Designing a minibinder against an MmcQ/YjbR family protein

A leucine on one of the target's helices sat in the middle of this binding site, offering a greasy surface right beside a run of acidic side chains. The target was an MmcQ/YjbR family DNA-binding protein from the Terrabacteria group, and the binder was a helical miniprotein of 65 residues. All structures here were modeled, so every effect on binding is a prediction and none was measured.

Target sequence: MSPSDRPSSPAVWARLRAICEALPGTTHKISHGELAWSVGEGRKARQFATTWDHHHDDRNGVLFAAPPGAQEQLVAGTPDHYFRPPYYGVRGWVGMYLDVADVDWDVVELHLGDAHQHTRG

Starting binder: MSPRSRYLARVLRYFLERLRRFGDERGAAFLLVILLIVERYGPDAISERRLERVARYVEKYARRR

In silico complex, binder last:
């Protein structure tokens, strides 16, 4: 069993799932070992969040869609918590580290709710 | 933006700057996401419990130098 096939913390991933799946109209899939959440189904699905599990930096967290300007404010204001992800970052997405001792689940819930609402339009 | 939204956003910006100055990164992240949501959707998008958490940060940092 390779490390990329297992979440680093099953409790963290379970909690992310619970938050995302409580949001109306959310679907999910597994792609390249990552769990991705979208608004809608099939070819109309619009992704708003995905896991970041031990990519290039042995870190883990969640990537989420964000409105214009939010990425810069979050990363510049609290760089120990947020990062600009590769590829997704070009579209304004934000990464948030979840492999820290004091994950603020209020903040995670707020971001995922906002990403979902932003993506629904 | 409503007068309530503008007032709350001004309070959040002020205390966000103070929390950063004093190194409270956890509180700063929280106030920042609240501010971003209030600016887009207004304060009614924020639950009473989370507004109480905002108030606790305001109280904690109101008189720091």
């Amino acid at each position: 069993m390779s490390p990329s096939d297992r979440p680093s913390s099953p409790a963290v991933w379970a909690r992310l799932r619970a938050i995302c799946e409580a949001l109306p109209g959310t679907t999910h899939k597994i792609s390249h070992g990552e769990l991705a959440w979208s608004v809608g189904e099939g070819r109309k699905a619009r992704q708003f969040a995905t896991t970041w599990d031990h990519h290039h930096d042995d870190r883990n967290g969640v990537l989420f869609a964000a409105p214009p300007g939010a990425q810069e404010q979050l990363v510049a204001g609290t760089p120990d918590h947020y990062f600009r992800p590769p590829y997704y970052g070009v579209r304004g997405w934000v990464g948030m580290y979840l492999d820290v001792a004091d994950v603020d689940w209020d903040v995670v819930e707020l971001h995922l709710g906002d990403a979902h609402q932003h993506t629904r339009g | 933006m409503s007068p309530r939204s503008r007032y709350l956003a001004r309070v959040l910006r002020y205390f966000l700057e103070r929390l950063r100055r004093f190194g409270d990164e956890r509180g700063a992240a929280f106030l920042l996401v609240i501010l971003l949501i209030v600016e887009r959707y207004g304060p009614d998008a924020i639950s009473e419990r989370r507004l109480e958490r905002v108030a606790r940060y305001v109280e904690k940092y109101a008189r720091r130098r």

That leucine was the target's L110. In the starting model, the binder's second helix laid F30, V33, I34 and I37 against it, while L32 and L36 rested on the target's L74. The binder's R26, R49, R50 and R53 formed salt bridges along an acidic stretch made up of the target's D102, D104, D106 and E109. Each round made one or more swaps in the working design, meaning the best binder so far, and was judged against it.

Round 1. R20F, in the binder's first helix, gave a predicted loss. The arginine had only grazed the target's Q73 and G77, and the phenylalanine settled against G77. A glycine offers little for a ring to hold, so the swap may have left a greasy group mostly exposed at the rim of the site. The starting binder remained the working design.

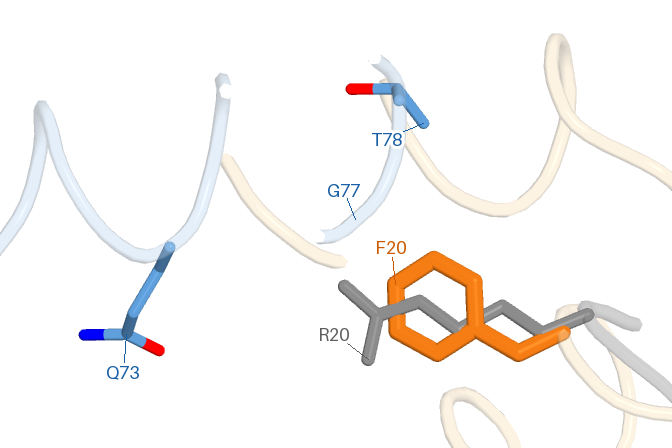
R20F near the target's Q73, G77 and T78, with the old side chain in gray, the new one in orange and target residues in blue. Dashes in these pictures mark polar contacts in a single prediction; the discussion ignores those that don't recur across predictions.

Round 2. R50K, in the third helix, was computed to be favorable. The arginine had bridged to the target's D106 and E109 while leaning on L110. Lysine kept the E109 bridge and the L110 contact, and lay against D106 without pairing with it. Nearby, the binder's R49 gained a bridge to E109, while its V33 lost touch with the target's V107. The slimmer lysine may have fitted better where acidic and greasy surfaces met, though the contacts gave no decisive reason. K50 was carried forward.

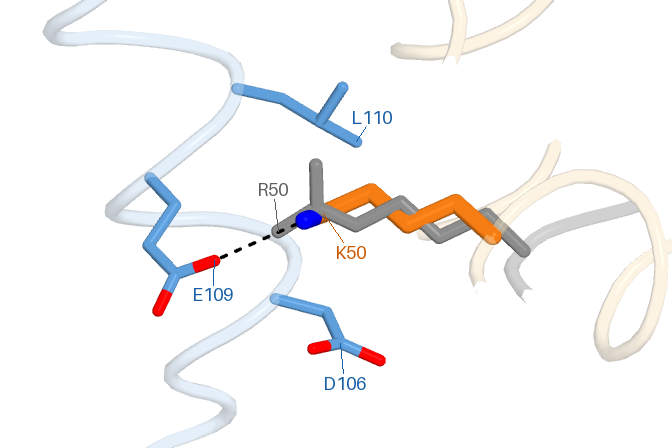
R50K beside the target's D106, E109 and L110.

Round 3. Pairing L32W in the second helix with R49Y in the third brought a large predicted loss. Tryptophan spread from the target's L74 onto A70 and Q73, adding a hydrogen bond to Q73. Tyrosine gave up the arginine's bridges to D106 and E109 and merely brushed D106. The binder's L36 also shifted from L74 to P67, and its I37 left D114. The missing charge, a bulky ring displacing its neighbors, or both could have been responsible. Neither swap was kept.

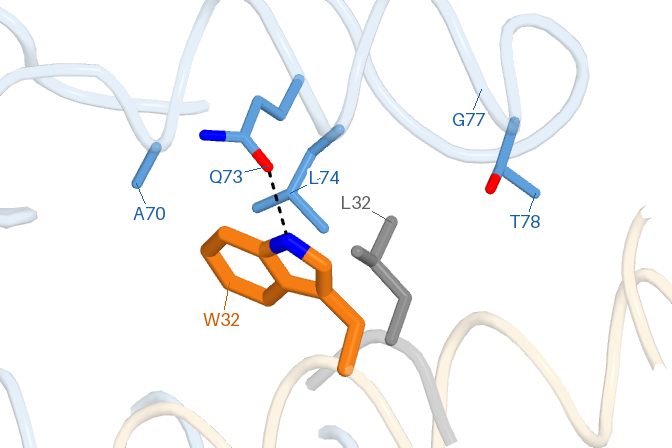
L32W among the target's A70, Q73, L74, G77 and T78.

Round 4. R26H and V33M, both in the second helix, were computed to be unfavorable. Histidine still hydrogen-bonded to the target's D102 and touched D104, but the arginine's salt bridges to both were gone, as expected of a mostly neutral side chain. Methionine kept the valine's contacts with L110 and H111 and reached on to D114. Elsewhere the binder gained contacts with T78 and Y82, while its L36 left L74 and its K50 left D106. Lost charge pairing was a plausible cause, but the methionine could not be cleared, and both were dropped.

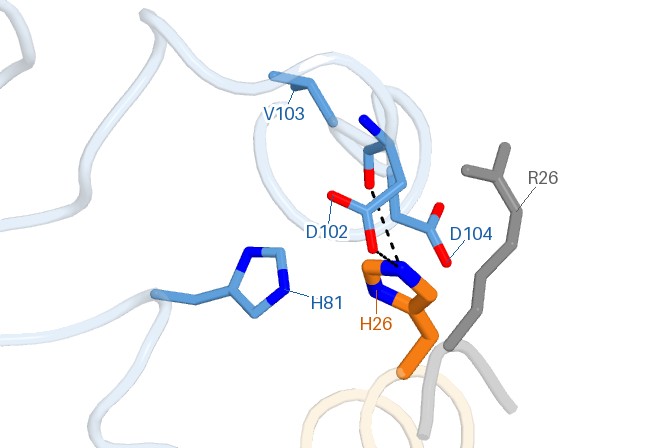
R26H next to the target's H81, D102, V103 and D104.

Round 5. L32I with I37L, again in the second helix, produced a large predicted loss. At position 32, isoleucine left the target's L74 for G77, while leucine at 37 touched L110 and D114 just as before. The binder's L36 gained a contact with Q73, and its Y41 a hydrogen bond to D114. These swaps only moved a branch point in each side chain, which suggested that shape mattered as well as greasiness. Leaving L74 might have hurt, but the contacts did not explain so large a drop. The working design stood.

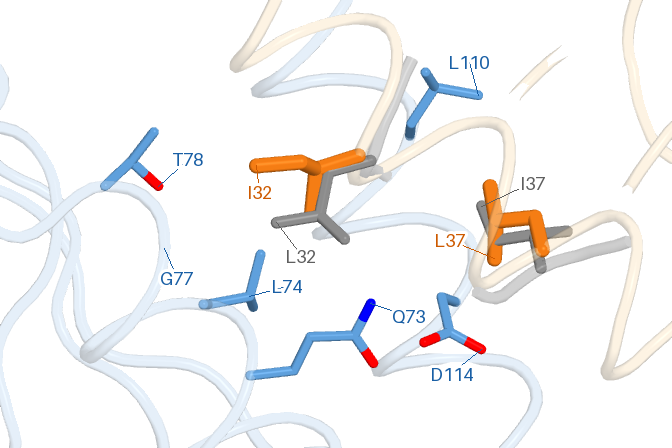
L32I and I37L with the target's Q73, L74, G77, T78, L110 and D114.

Round 6. R40Y, late in the second helix, came out as a predicted loss. In the working design, the arginine lay against the target's P67 and formed a salt bridge with D114. Tyrosine covered P67 and P68, and the binder's Y41 moved against D114, but the bridge disappeared. Aromatic rings often sit well on prolines, yet here that apparently did not repay the lost charge. R40 stayed.

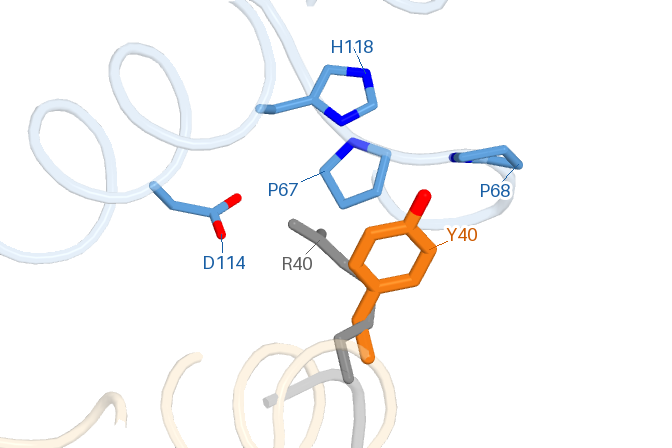
R40Y near the target's P67, P68, D114 and H118.

Round 7. A29L in the second helix, together with the reversal K50R, was computed to be unfavorable. Alanine had hardly reached the target's T78, whereas leucine touched T78, Y82 and V107. Arginine at 50 restored the bridge to D106. The binder's R40 lost its bridge to D114, its Y41 gained a hydrogen bond there, and its E25 moved away from the target's D80. Since round 2 had favored lysine, the reversal could have accounted for the result, leaving the leucine's own effect unknown. Both were set aside.

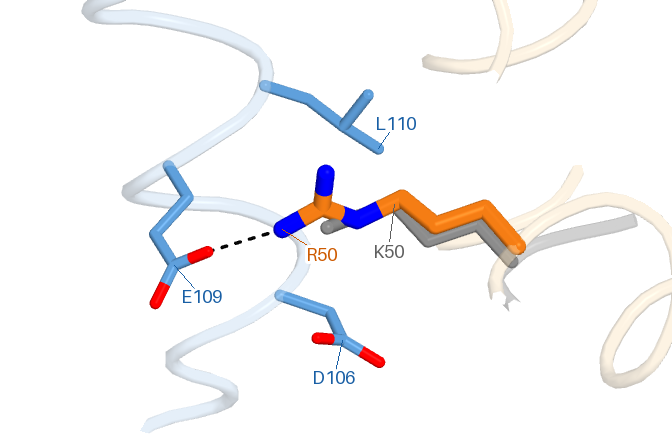
K50R against the target's D106, E109 and L110.

Round 8. E25T and A29T, a turn apart in the second helix, delivered a predicted gain. The glutamate had sat close to the target's D80, negative charge against negative charge, and threonine removed that pairing while just brushing T78. At position 29, threonine hydrogen-bonded to T78 and nestled against Y82 and V107, where alanine had made little contact. With both a hydroxyl and a methyl group, it seemed well suited to this partly polar, partly greasy spot. Either swap could have driven the gain, and both joined the working design.

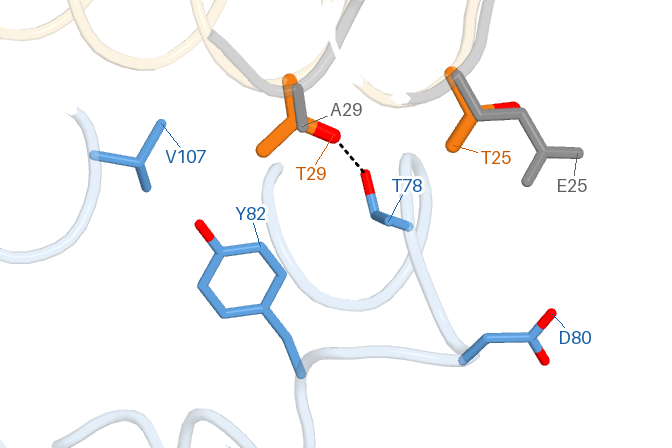
A29T and E25T with the target's T78, D80, Y82 and V107.

Round 9. Combining I34R in the second helix with K50R led to a large predicted loss. The variant could not be placed reliably on the target, so its new contacts were unknown. I34 had been part of the greasy cover over the target's L110, a place where a long, charged side chain would probably be costly. K50R had not unsettled the complex this way in round 7, which cast suspicion on I34R without isolating it. The pair was discarded.

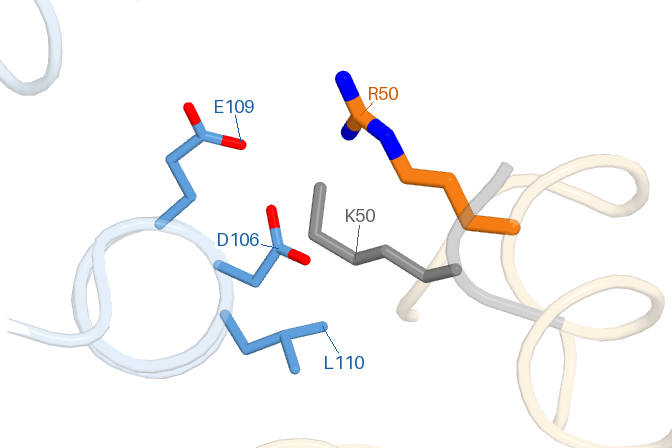
K50R by the target's D106, E109 and L110, with the variant laid onto the earlier design's pose.

Round 10. R20Y with K50R was computed to be unfavorable. Tyrosine rested on the target's G77, which the arginine had only skimmed, and R50 again bridged to D106 and E109. The result echoed both the ring tried in round 1 and the preference for lysine in round 2, so either swap may have contributed. The working design did not change.

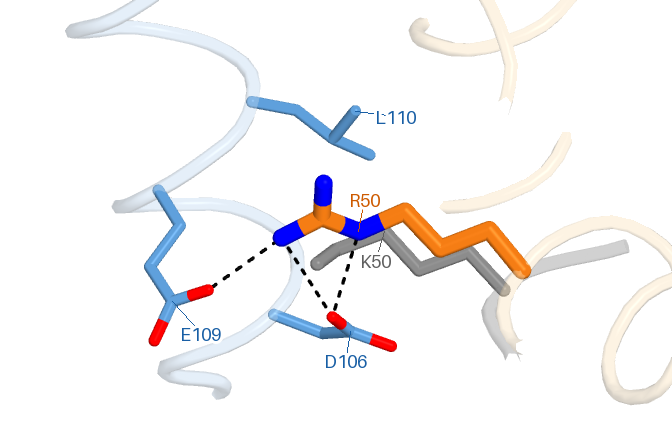
K50R alongside the target's D106, E109 and L110.

Round 11. For F30A in the second helix and I46L in the loop after it, the outcome was a large predicted loss. No trustworthy binding arrangement emerged. F30 had spanned the target's D106, V107 and L110, while I46 had only a glancing contact with L110. Cutting a central ring down to a methyl group would be expected to leave a hole, making F30A the likelier cause, although it was not tested alone. Neither was adopted.

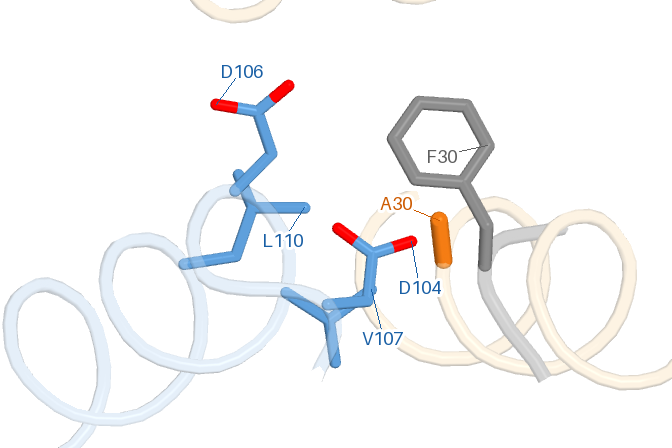
F30A facing the target's D104, D106, V107 and L110.

Round 12. K50R and R53E, both in the third helix, were computed to be strongly unfavorable. R53 had bridged to the target's D104 and D106, and glutamate instead put a negative charge beside D106. R50 kept the E109 bridge and the L110 contact but did not engage D106. The binder's R26 also lost its hold on D102, and its F30 left D106. Repulsion from the reversed charge probably loosened this whole side of the interface, on top of any cost from K50R. Both swaps were rejected.

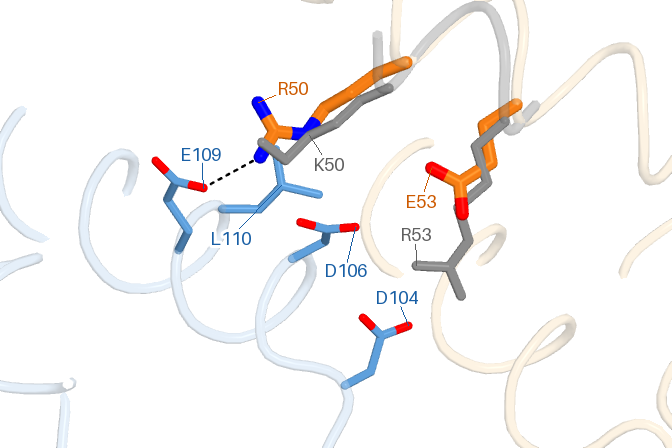
K50R and R53E with the target's D104, D106, E109 and L110.

Round 13. R20Q with R26E resulted in a predicted loss. Glutamine at 20 made no lasting contact, though the arginine had made very little. Glutamate at 26 gave up the hydrogen bond to the backbone of the target's D102 and the bridges to D102 and D104, and sat near the like-charged D104. Alongside round 4, this suggested that the acidic loop favored a positive partner. Both arginines stayed.

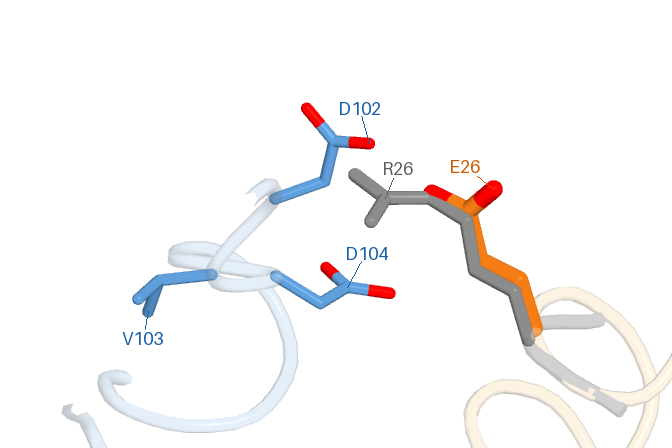
R26E near the target's D102, V103 and D104.

Round 14. The second-helix swaps T29A and L36F were computed to be unfavorable. Alanine lost the hydrogen bond to the target's T78 and the contact with Y82, and only grazed T78 and V107. Phenylalanine kept the leucine's contacts with A70 and L74 and added Q73. The result fitted a useful role for T29, but the larger ring may have carried its own cost. Neither went forward.

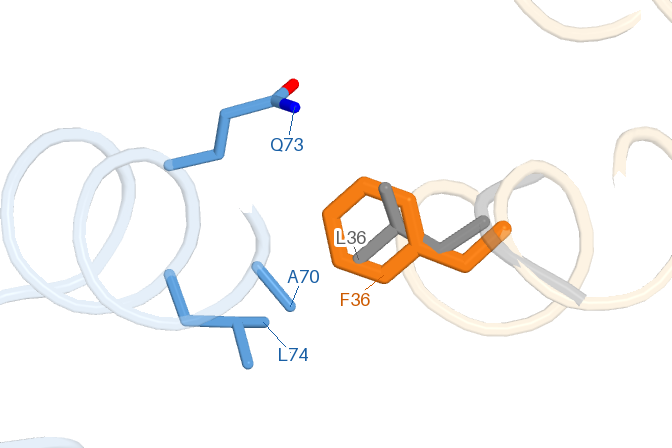
L36F over the target's A70, Q73 and L74.

Round 15. A predicted loss followed from I37A in the second helix and R49T in the third. Alanine no longer reached the target's L110 and scarcely met D114, while threonine gave up the arginine's bridge to D106. The binder's Y41 picked up contacts with D114 and the backbone of H118, and its K50 bridged to D106. These adjustments apparently fell short of replacing what the shorter side chains had lost, and the working design was retained.

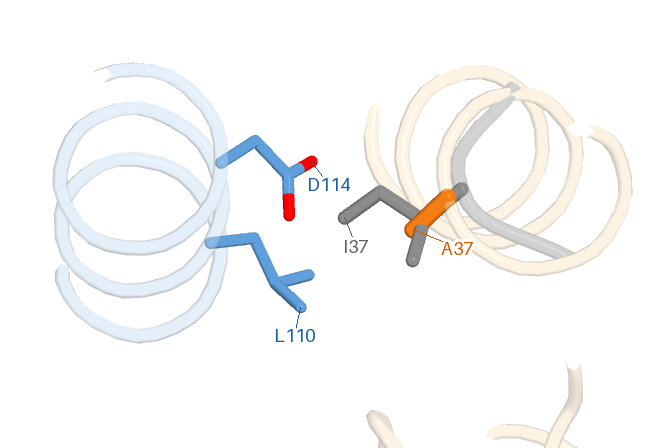
I37A opposite the target's L110 and D114.

Round 16. I37K on its own was computed to be unfavorable. Lysine touched the target's L110 and D114, as isoleucine had, and added a salt bridge to D114. The contacts alone therefore did not explain the result. One possibility is that a flexible chain covered L110 less snugly, and that pulling its charge away from water cost more than the bridge returned. I37 was kept.

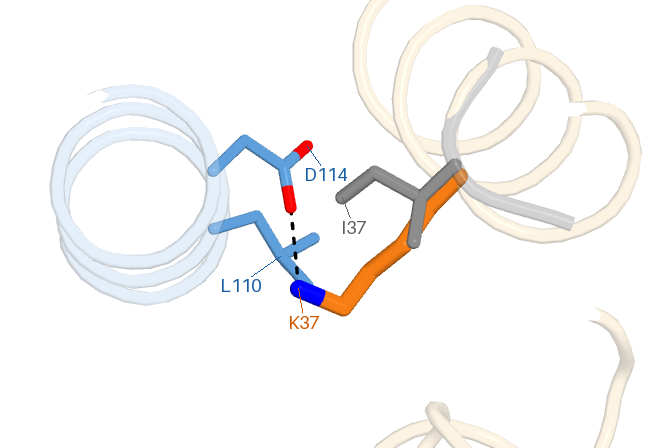
I37K with the target's L110 and D114.

The best design overall was the one from round 8, which carried E25T, A29T and R50K. It was predicted to bind better than the start, with a confidently modeled interface.

Final binder: MSPRSRYLARVLRYFLERLRRFGDTRGATFLLVILLIVERYGPDAISERKLERVARYVEKYARRR

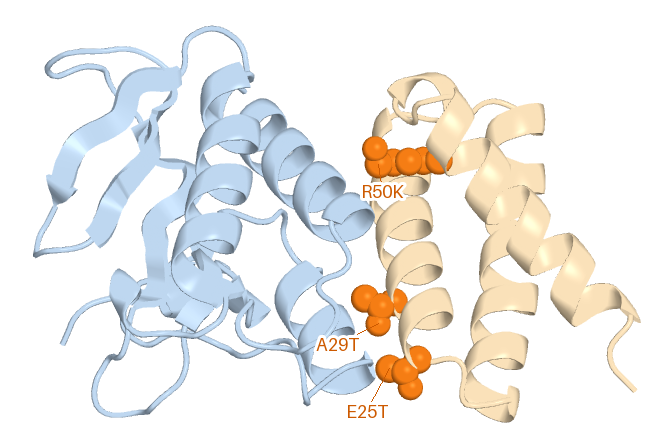
The final complex, with the target in pale blue, the binder in pale orange and the side chains that differ from the start as orange spheres.

For this target, the predictions favored a greasy core with positive charge along one side. The binder's F30, V33, I34 and I37 covered the target's L110, and its L32 and L36 covered L74. The models preferred arginine at binder positions 26, 49 and 53, facing the target's D102, D104 and D106, with lysine at 50 beside E109 and arginine at 40 near P67. They also favored the threonine pair at 25 and 29, which removed an acid near the target's D80 and supplied a hydrogen bond to T78.

The predictions argued against shrinking or charging the core, reshaping its branched side chains, and placing acids opposite the acidic stretch, though much of that evidence came from paired swaps. Rings at binder positions 20 and 40 and lysine at 37 were each unfavorable alone, despite adding contacts. In these models, a side chain that suited its surroundings seemed to count for more than one that simply touched more of the target.